Engineer: An arginine juts out beside an exposed strand edge on our target, an SH3b domain-containing protein from Pseudomonadota. I have a series of edits to an 83-residue minibinder for that site.

Target: MKARAAFAILAALAAPALAAEFRTIGEAPAVLYDAPSVKSDRVFVASRFYPLEVLVKLDAWTKVRDANGEVAWVENRLLGDRRTVLVTVPLADVRATPSVQAPLVFEAYKQVLLEVLEAPASDWVKVRHRDGQQGFIRVAHVWGL

Starting binder: PPRRIEPLPNKFRLTPDDEGVPPDQVEEFRQLLTEFLARGDAIDPDDVRAIVRRAERLRDRSDNPRFRRALQRFIDLLRRLFL

Predicted structure:
């Protein structure tokens, strides 16, 4: 009698931990859609410089996710090159240097949009508000990096 | 004490749940949102007042309670932040 040894090879698809990719809305507000067609349903309108996580890139469209996890499609021509983040905590400190000991420059409520001035270093990112003030904010307190 | 910076409105969901709302009213609200967001950071109080008046007229024409409440929330937000 033949001995049966069934070996189930479970290929664990350990996807590498990919860094999220972010883009922003360009200079003009954008309507976002539920499919990559202007004939599809409109989902939301986003202001200039609103940050979005890239999920799928097509020739003329990009599938994106916003800070609330909402998914939609945007035309590539409406995306810009500015880097921005949204504050995700109720009130975030922006400090003169990248230290919890540093003086506060300003505080920002949740959903405040800040331009990224430099690539993040360690726990901190250098940012600027539209009023011209700038400083360092904790990476953990923002979304869009 | 350091300033506490308030967010500007930067995203508005277009409601797909518009039962009993005439399509032209839904489109008018979408246009108001797009016009507001297009002015962005540089909006002045006269532009805000004009958008508010248009939103109020649209609210007053609507028979749908959920749509009227959405318009009222938009009006209240603009008044609080800019007027």
């Amino acid at each position: 009698m033949k001995a049966r040894a069934a070996f189930a090879i479970l290929a664990a698809l350990a996807a590498p931990a990919l860094a999220a990719e972010f883009r922003t809305i360009g200079e003009a507000p954008a309507v976002l859609y539920d499919a990559p067609s202007v004939k599809s349903d409109r989902v939301f309108v986003a202001s200039r410089f609103y940050p979005l996580e890239v999920l799928v890139k097509l020739d003329a469209w990009t599938k994106v996710r916003d800070a609330n996890g909402e998914v939609a499609w945007v035309e590539n021509r409406l995306l810009g090159d500015r880097r921005t983040v949204l504050v995700t905590v109720p009130l975030a400190d922006v400090r003169a240097t990248p230290s919890v000991q540093a003086p506060l420059v300003f505080e920002a409520y949740k959903q405040v949009l800040l331009e990224v001035l430099e690539a993040p270093a360690s726990d901190w990112v250098k940012v600027r508000h539209r009023d011209g003030q700038q400083g360092f904010i904790r990476v953990a307190h923002v979304w869009g990096l | 004490p350091p300033r506490r910076i308030e967010p500007l409105p930067n995203k508005f969901r277009l409601t797909p749940d518009d039962e009993g709302v005439p399509p032209d009213q839904v489109e008018e609200f979408r246009q108001l949102l797009t016009e507001f967001l297009a002015r962005g950071d540089a909006i002045d109080p006269d532009d805000v007042r004009a958008i508010v008046r248009r939103a109020e007229r649209l609210r007053d024409r609507s028979d749908n309670p959920r749509f009227r409440r959405a318009l009222q929330r938009f009006i209240d937000l603009l008044r609080r932040l800019f007027l």

Analyst: The structures and outcomes I describe are all computed, with no measured affinities behind them.

Engineer: Do Ile5→Val, Pro7→Phe and Leu37→Asn together push the binder's affinity up or down?

Analyst: Far down, by prediction. Originally, Ile5 rests against target Phe106, Val112 and His129, Pro7 against target Gln111 and Val112, and Leu37 against a patch including target Pro29 and Val45. The edited binder cannot be placed reliably, so its contacts are unknown. Disturbed nonpolar packing is plausible, but no single edit can be blamed.

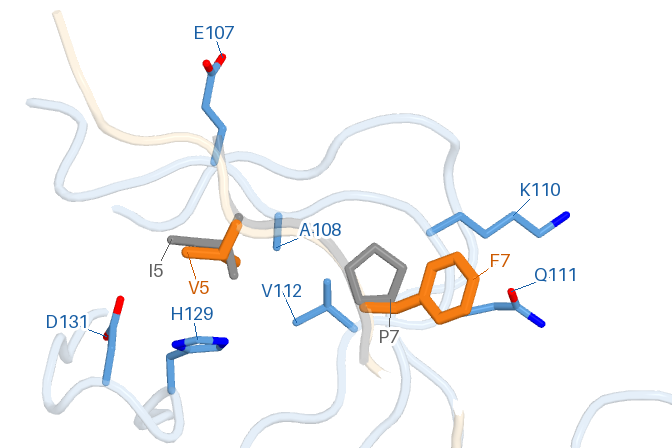
Ile5→Val and Pro7→Phe near target Glu107, Gln111, Val112 and His129, with old side chains gray, new ones orange and target residues blue. Throughout, dashed lines are the polar contacts of just the one model drawn; the text counts only contacts that most of the models share.

Engineer: How would Leu8→Glu and Phe12→Trp change the starting binder's engagement?

Analyst: They greatly weaken predicted engagement. Leu8 originally touches target Arg130, while Phe12, in the binder's short strand, pairs its backbone with target Val45. Again no dependable arrangement emerges. Tryptophan may fit that strand poorly, though the glutamate could also matter.

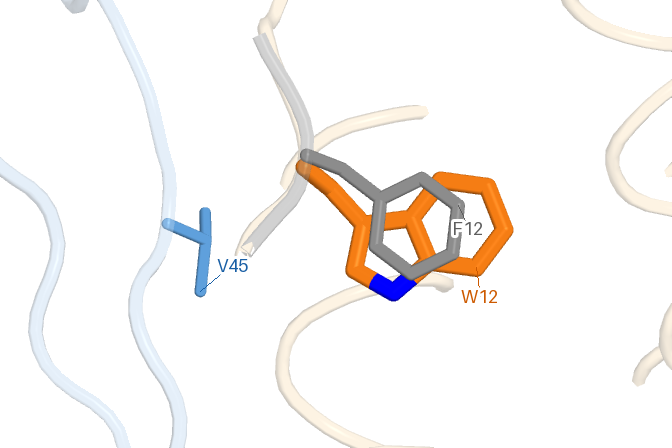
Phe12→Trp beside target Val45.

Engineer: Does Leu14→Lys hurt binding?

Analyst: Yes, it hurts predicted binding. Just past the binder's strand, leucine covers target Arg42, Val43, Phe44 and Val45 and makes a backbone hydrogen bond with Val43. Lysine only grazes Val43, although binder Arg13 gains contact with Phe44. A positive side chain probably suits this largely nonpolar patch beside an arginine poorly. The start remains the best design so far.

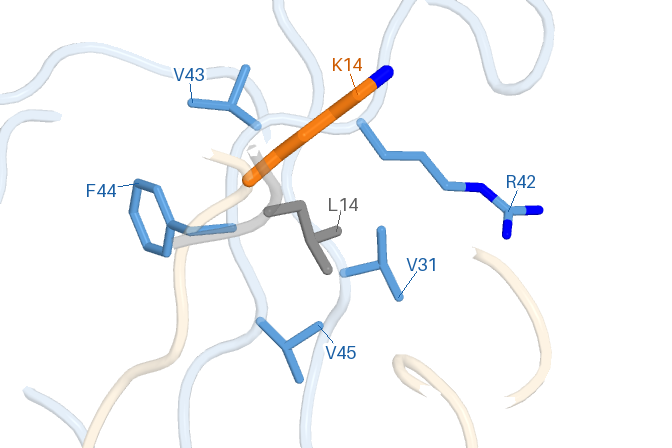
Leu14→Lys among target Val31, Arg42, Val43, Phe44 and Val45.

Engineer: Hypothetically, would Arg30→Ile make this binder worse or better?

Analyst: Far better, in the prediction. Arg30, on the binder's first helix, lies against target Arg42, bringing two positive charges together. Isoleucine keeps the contact without the charge, so relief of repulsion is the likely reason. Binder Thr34 also gains contact with target Pro29. This becomes the best design so far, and Ile30 carries forward.

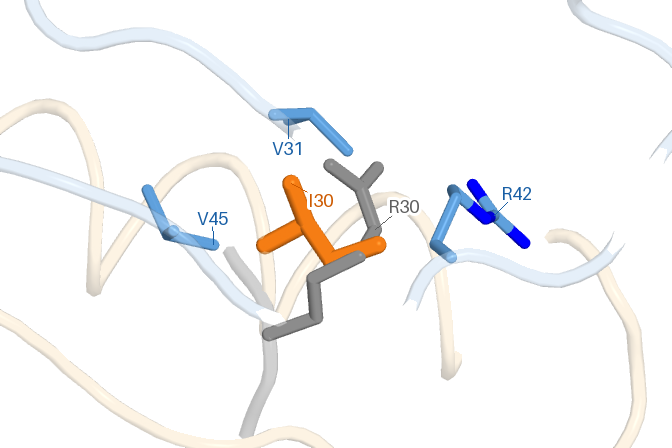
Arg30→Ile near target Val31, Arg42 and Val45.

Engineer: From there, I'd welcome your opinion on whether the binder edit Ala42→Asn moves affinity up or down.

Analyst: Neither direction, the predictions suggest. Neither side chain makes lasting contact with the target from this loop position, and alanine stays.

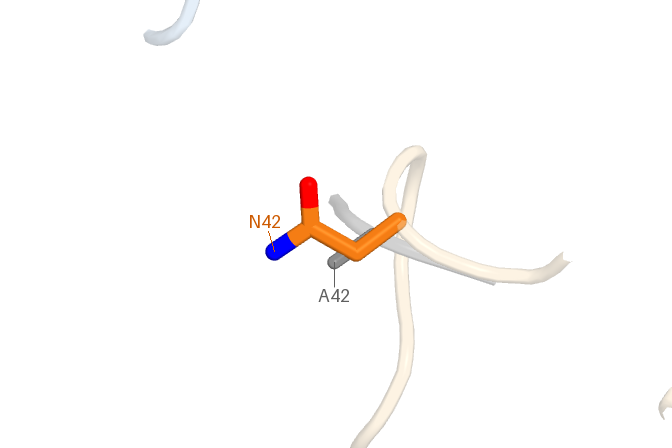
Binder Ala42→Asn, with no target residue near enough to draw.

Engineer: What do Arg4→Asn, Ile5→Thr and Phe12→Leu do to engagement?

Analyst: They weaken it sharply, as modelled. Asn4 hydrogen-bonds to target Tyr109 but gives up arginine's salt bridge with target Glu107 and its contact with Leu91. Thr5 keeps the backbone pairing and adds a hydrogen bond to Glu107, yet loses target Phe106 and Val112. Leu12 still pairs with target Val45. The new polar bonds seem not to repay the losses, though each edit's share is unclear.

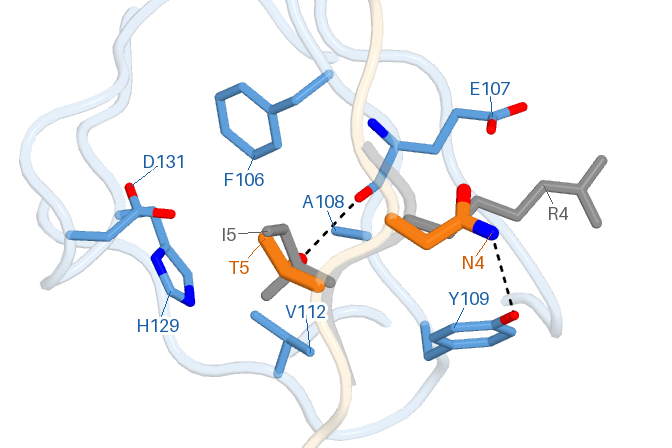
Ile5→Thr and Arg4→Asn near target Phe106, Glu107, Tyr109, Val112 and His129.

Engineer: Does Glu27→Asp hurt binding?

Analyst: No, predicted binding is essentially unchanged. Either acid reaches from the binder's first helix to form a salt bridge with target Arg42, so the shorter one apparently suffices. The best design so far stays as it is.

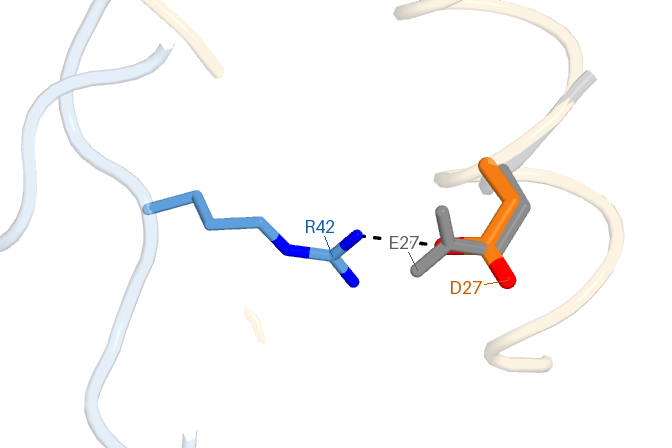
Glu27→Asp beside target Arg42.

Engineer: Would Leu8→Gln, Leu37→Ala and Asn10→Met make it a worse or better binder?

Analyst: Much worse, by computation. Gln8 loses leucine's contact with target Arg130. Met10 retains the backbone bonds to target Ser47 and adds packing on Ser47 and Leu113, but lacks asparagine's hydrogen bond to target Gln111. Ala37 still touches target Pro29 and Ser47 but no longer reaches Val45, which binder Leu33 now contacts. Thinner packing at binder positions 8 and 37 may contribute, though nothing separates the edits.

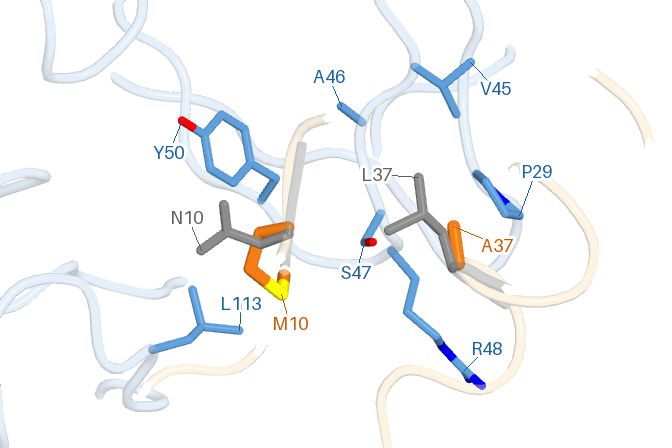
Asn10→Met and Leu37→Ala near target Pro29, Val45, Ser47, Tyr50 and Leu113.

Engineer: Which way does affinity go with Arg13→Leu, Leu14→Tyr and Glu27→Leu?

Analyst: Steeply down, in the prediction. Leu13 touches target Glu70 but cannot keep arginine's salt bridge, and binder Lys11 loses its bridge to that acid too. Leu27 forfeits the bridge to target Arg42. Tyr14 keeps its backbone bond to target Val43, but of leucine's broad patch it packs against only Arg42. Lost charge pairing and lost packing could both be responsible.

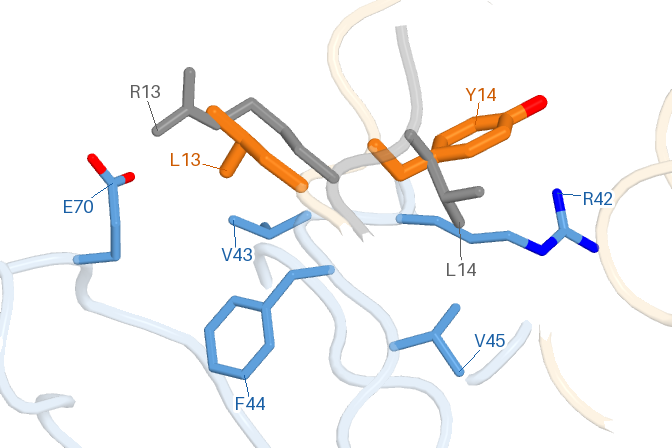
Leu14→Tyr and Arg13→Leu near target Arg42, Val43, Phe44, Val45 and Glu70.

Engineer: How would Arg3→Asp and Ile5→Leu change engagement?

Analyst: They leave modelled engagement about the same. Asp3 trades a salt bridge with target Asp131 for a like-charge approach, but gains a hydrogen bond to target Gln133. Leu5 loses target Val112 while holding Phe106 and His129. Both positions keep their backbone pairing, which, with a large nonpolar residue at 5, may be enough. Neither edit carries forward.

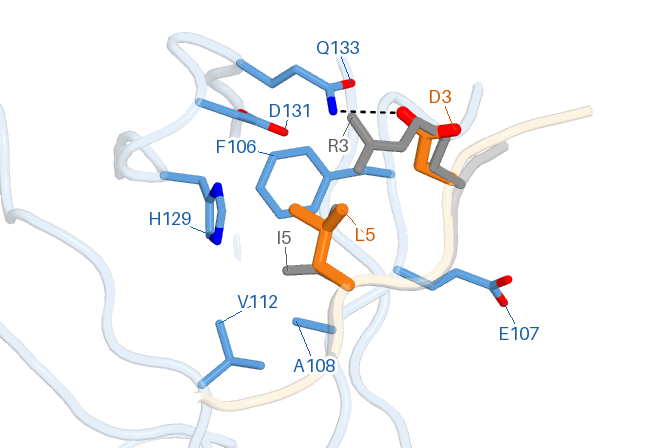
Ile5→Leu and Arg3→Asp near target Phe106, Val112, His129, Asp131 and Gln133.

Engineer: Is Leu71→Ile harmful to binding?

Analyst: No, expected binding hardly moves. This position in the binder's third helix has no persistent target contact before or after. Elsewhere, binder Asp17 gains a salt bridge with target Arg42 while nearing the negative target Asp41, and binder Leu8 leaves target Arg130. The best design so far is unchanged.

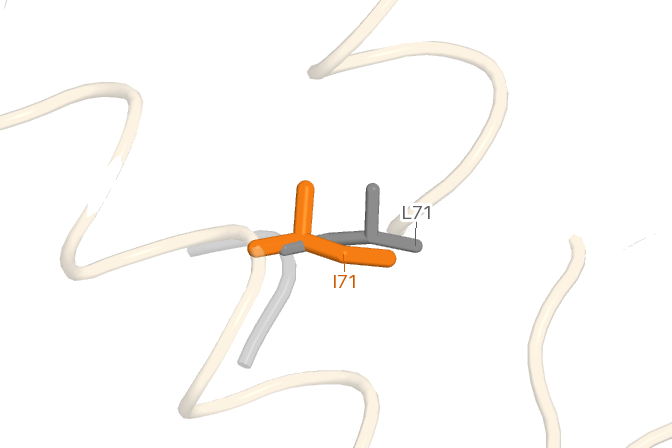
Leu71→Ile, with no target residue close enough to show.

Engineer: Suppose we combine Arg3→Asn, Leu14→Pro and Thr34→Trp. Worse or better?

Analyst: Neither, as predicted. Asn3 loses the bridge to target Asp131 but keeps its backbone bond to Glu107. Pro14, lacking an amide hydrogen, loses the backbone bond to target Val43. It also leaves Val45, yet still covers Arg42, Val43 and Phe44. Trp34 stays against target Pro29 and adds a hydrogen bond to its backbone. Gains may offset losses, or packing at binder position 14 may matter more than its hydrogen bond. These edits are not kept.

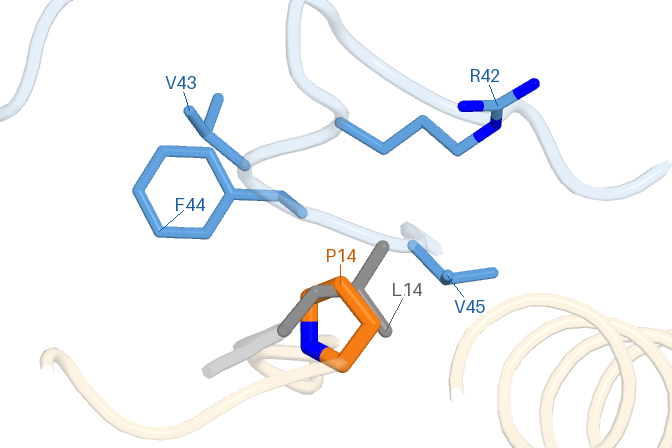
Leu14→Pro against target Arg42, Val43, Phe44 and Val45.

Engineer: Does Glu27→Asp together with Leu33→Lys push affinity up or down?

Analyst: Up, by prediction. Asp27 preserves the bridge to target Arg42, and binder position 33, on the same helix, only brushes target Val45 either way. Binder Phe12 gains packing against Val45, while Leu8 slips off target Arg130. Since Asp27 alone is neutral, Lys33 or the pairing probably matters, though their own contacts don't explain why. Both carry forward in the new best design so far.

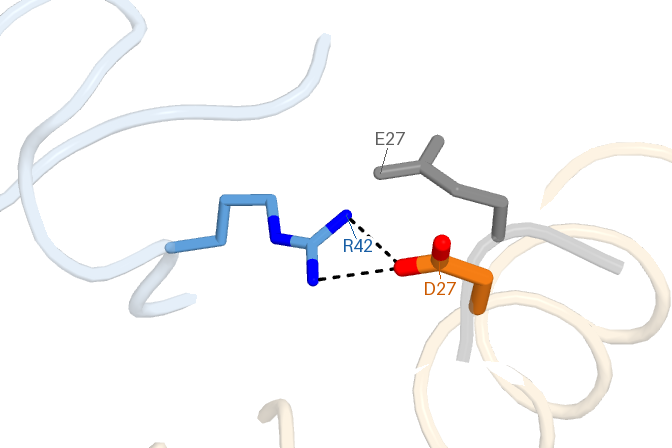
Glu27→Asp next to target Arg42.

Engineer: How does engagement respond to Arg4→Val, Glu6→Tyr and Pro7→Arg?

Analyst: It weakens in the model. Arg4 bridges to target Glu107 and lies against Leu91 and Tyr109, Glu6 touches target Tyr109, and Pro7 sits on target Gln111 and Val112. All three replacements make only glancing contact, suggesting that the binder's N-terminal stretch loses much of its grip.

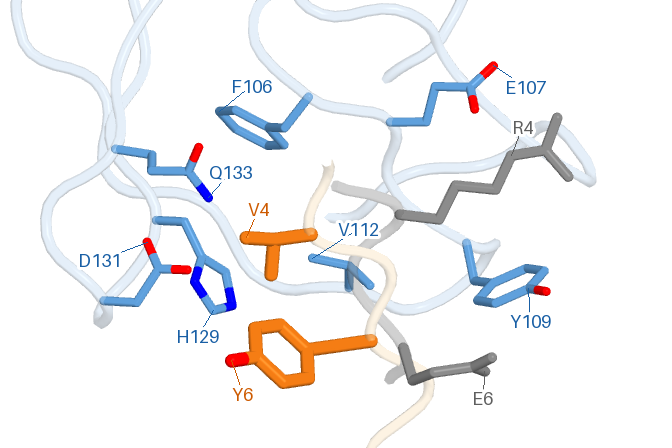
Arg4→Val and Glu6→Tyr near target Phe106, Glu107, Tyr109 and Val112.

Engineer: Does Phe12→Ile hurt binding?

Analyst: Yes, it hurts predicted binding badly. Isoleucine keeps the backbone bond to target Val45 but loses phenylalanine's packing against it. The designs with tryptophan or leucine here also fare far worse, albeit with other edits. Phenylalanine's particular shape may help seat the strand, though that lost contact hardly explains so large a drop.

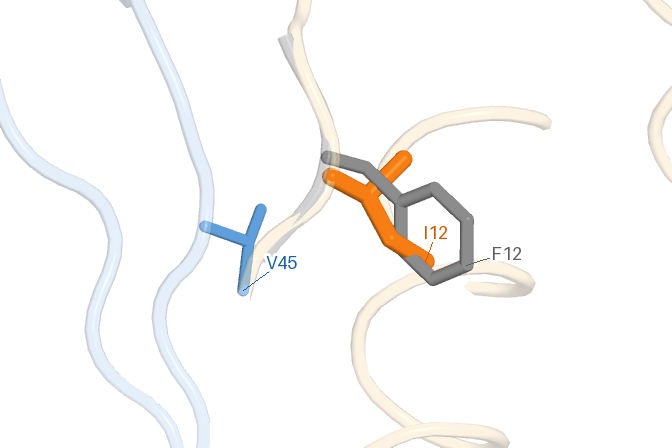
Phe12→Ile beside target Val45.

Engineer: Hypothetically, would Pro16→Gly, Arg39→Leu and Leu71→Ile make binding worse or better?

Analyst: Better, as computed, and all three are kept. Binder positions 16 and 71 have no stable target contact either way. Arg39, in a loop, has none either, while Leu39 just skims target Arg48 and Arg130. Elsewhere, binder Leu8 regains Arg130, Gly40 hydrogen-bonds to it through the backbone, and Thr15 meets target Val43. Removing a positive charge near those arginines or loosening the loop at 16 might help, but neither is isolated.

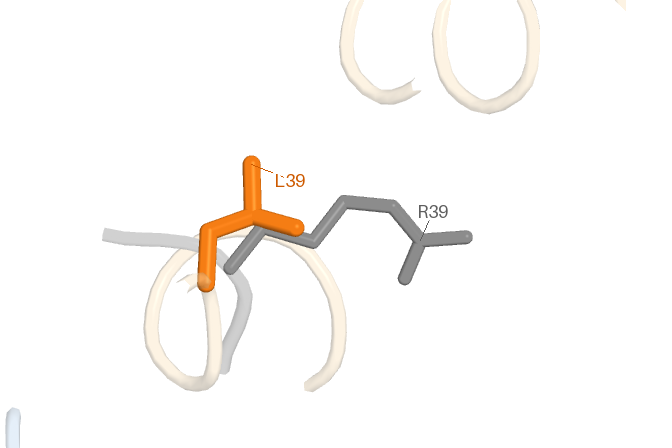
Arg39→Leu, with no target residue within drawing distance.

Engineer: Which design ranks highest overall?

Analyst: That one, with Pro16→Gly, Glu27→Asp, Arg30→Ile, Leu33→Lys, Arg39→Leu and Leu71→Ile. It is predicted to bind far better than the start, with a confidently modelled interface.

Its sequence: PPRRIEPLPNKFRLTGDDEGVPPDQVDEFIQLKTEFLALGDAIDPDDVRAIVRRAERLRDRSDNPRFRRAIQRFIDLLRRLFL

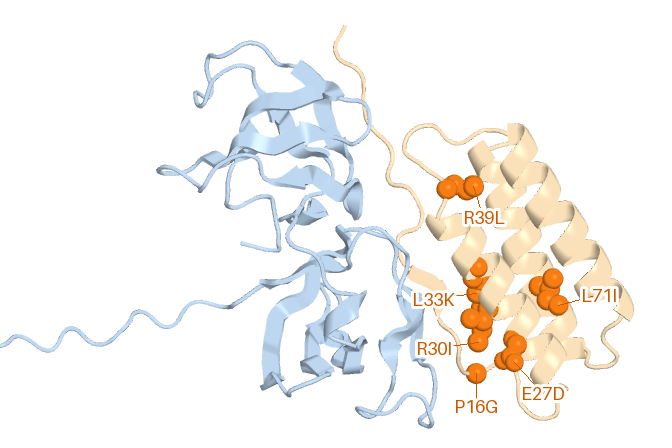
The whole final complex, with the target pale blue, the binder pale orange and side chains that differ from the start as orange spheres.

Engineer: So what does this target want from a binder?

Analyst: The predictions favor an extended chain that pairs its backbone with two target stretches. Along target Glu107 and Tyr109, they favor binder Arg4 for its salt bridge, isoleucine or leucine at 5, and Pro7, although that evidence comes from combined edits. Along target Val43 to Ser47, they favor binder Phe12 and a compact nonpolar residue at 14, with Lys11 facing target Asp66 and Glu70.

On the binder's first helix, they favor Leu37 over target Pro29 and Val45, and either acid at 27 with nonpolar Ile30 against target Arg42. They disfavor replacing Phe12, designs that shrink the nonpolar anchors or strip several salt bridges, and positive side chains at binder positions 14 or 30, beside that target arginine.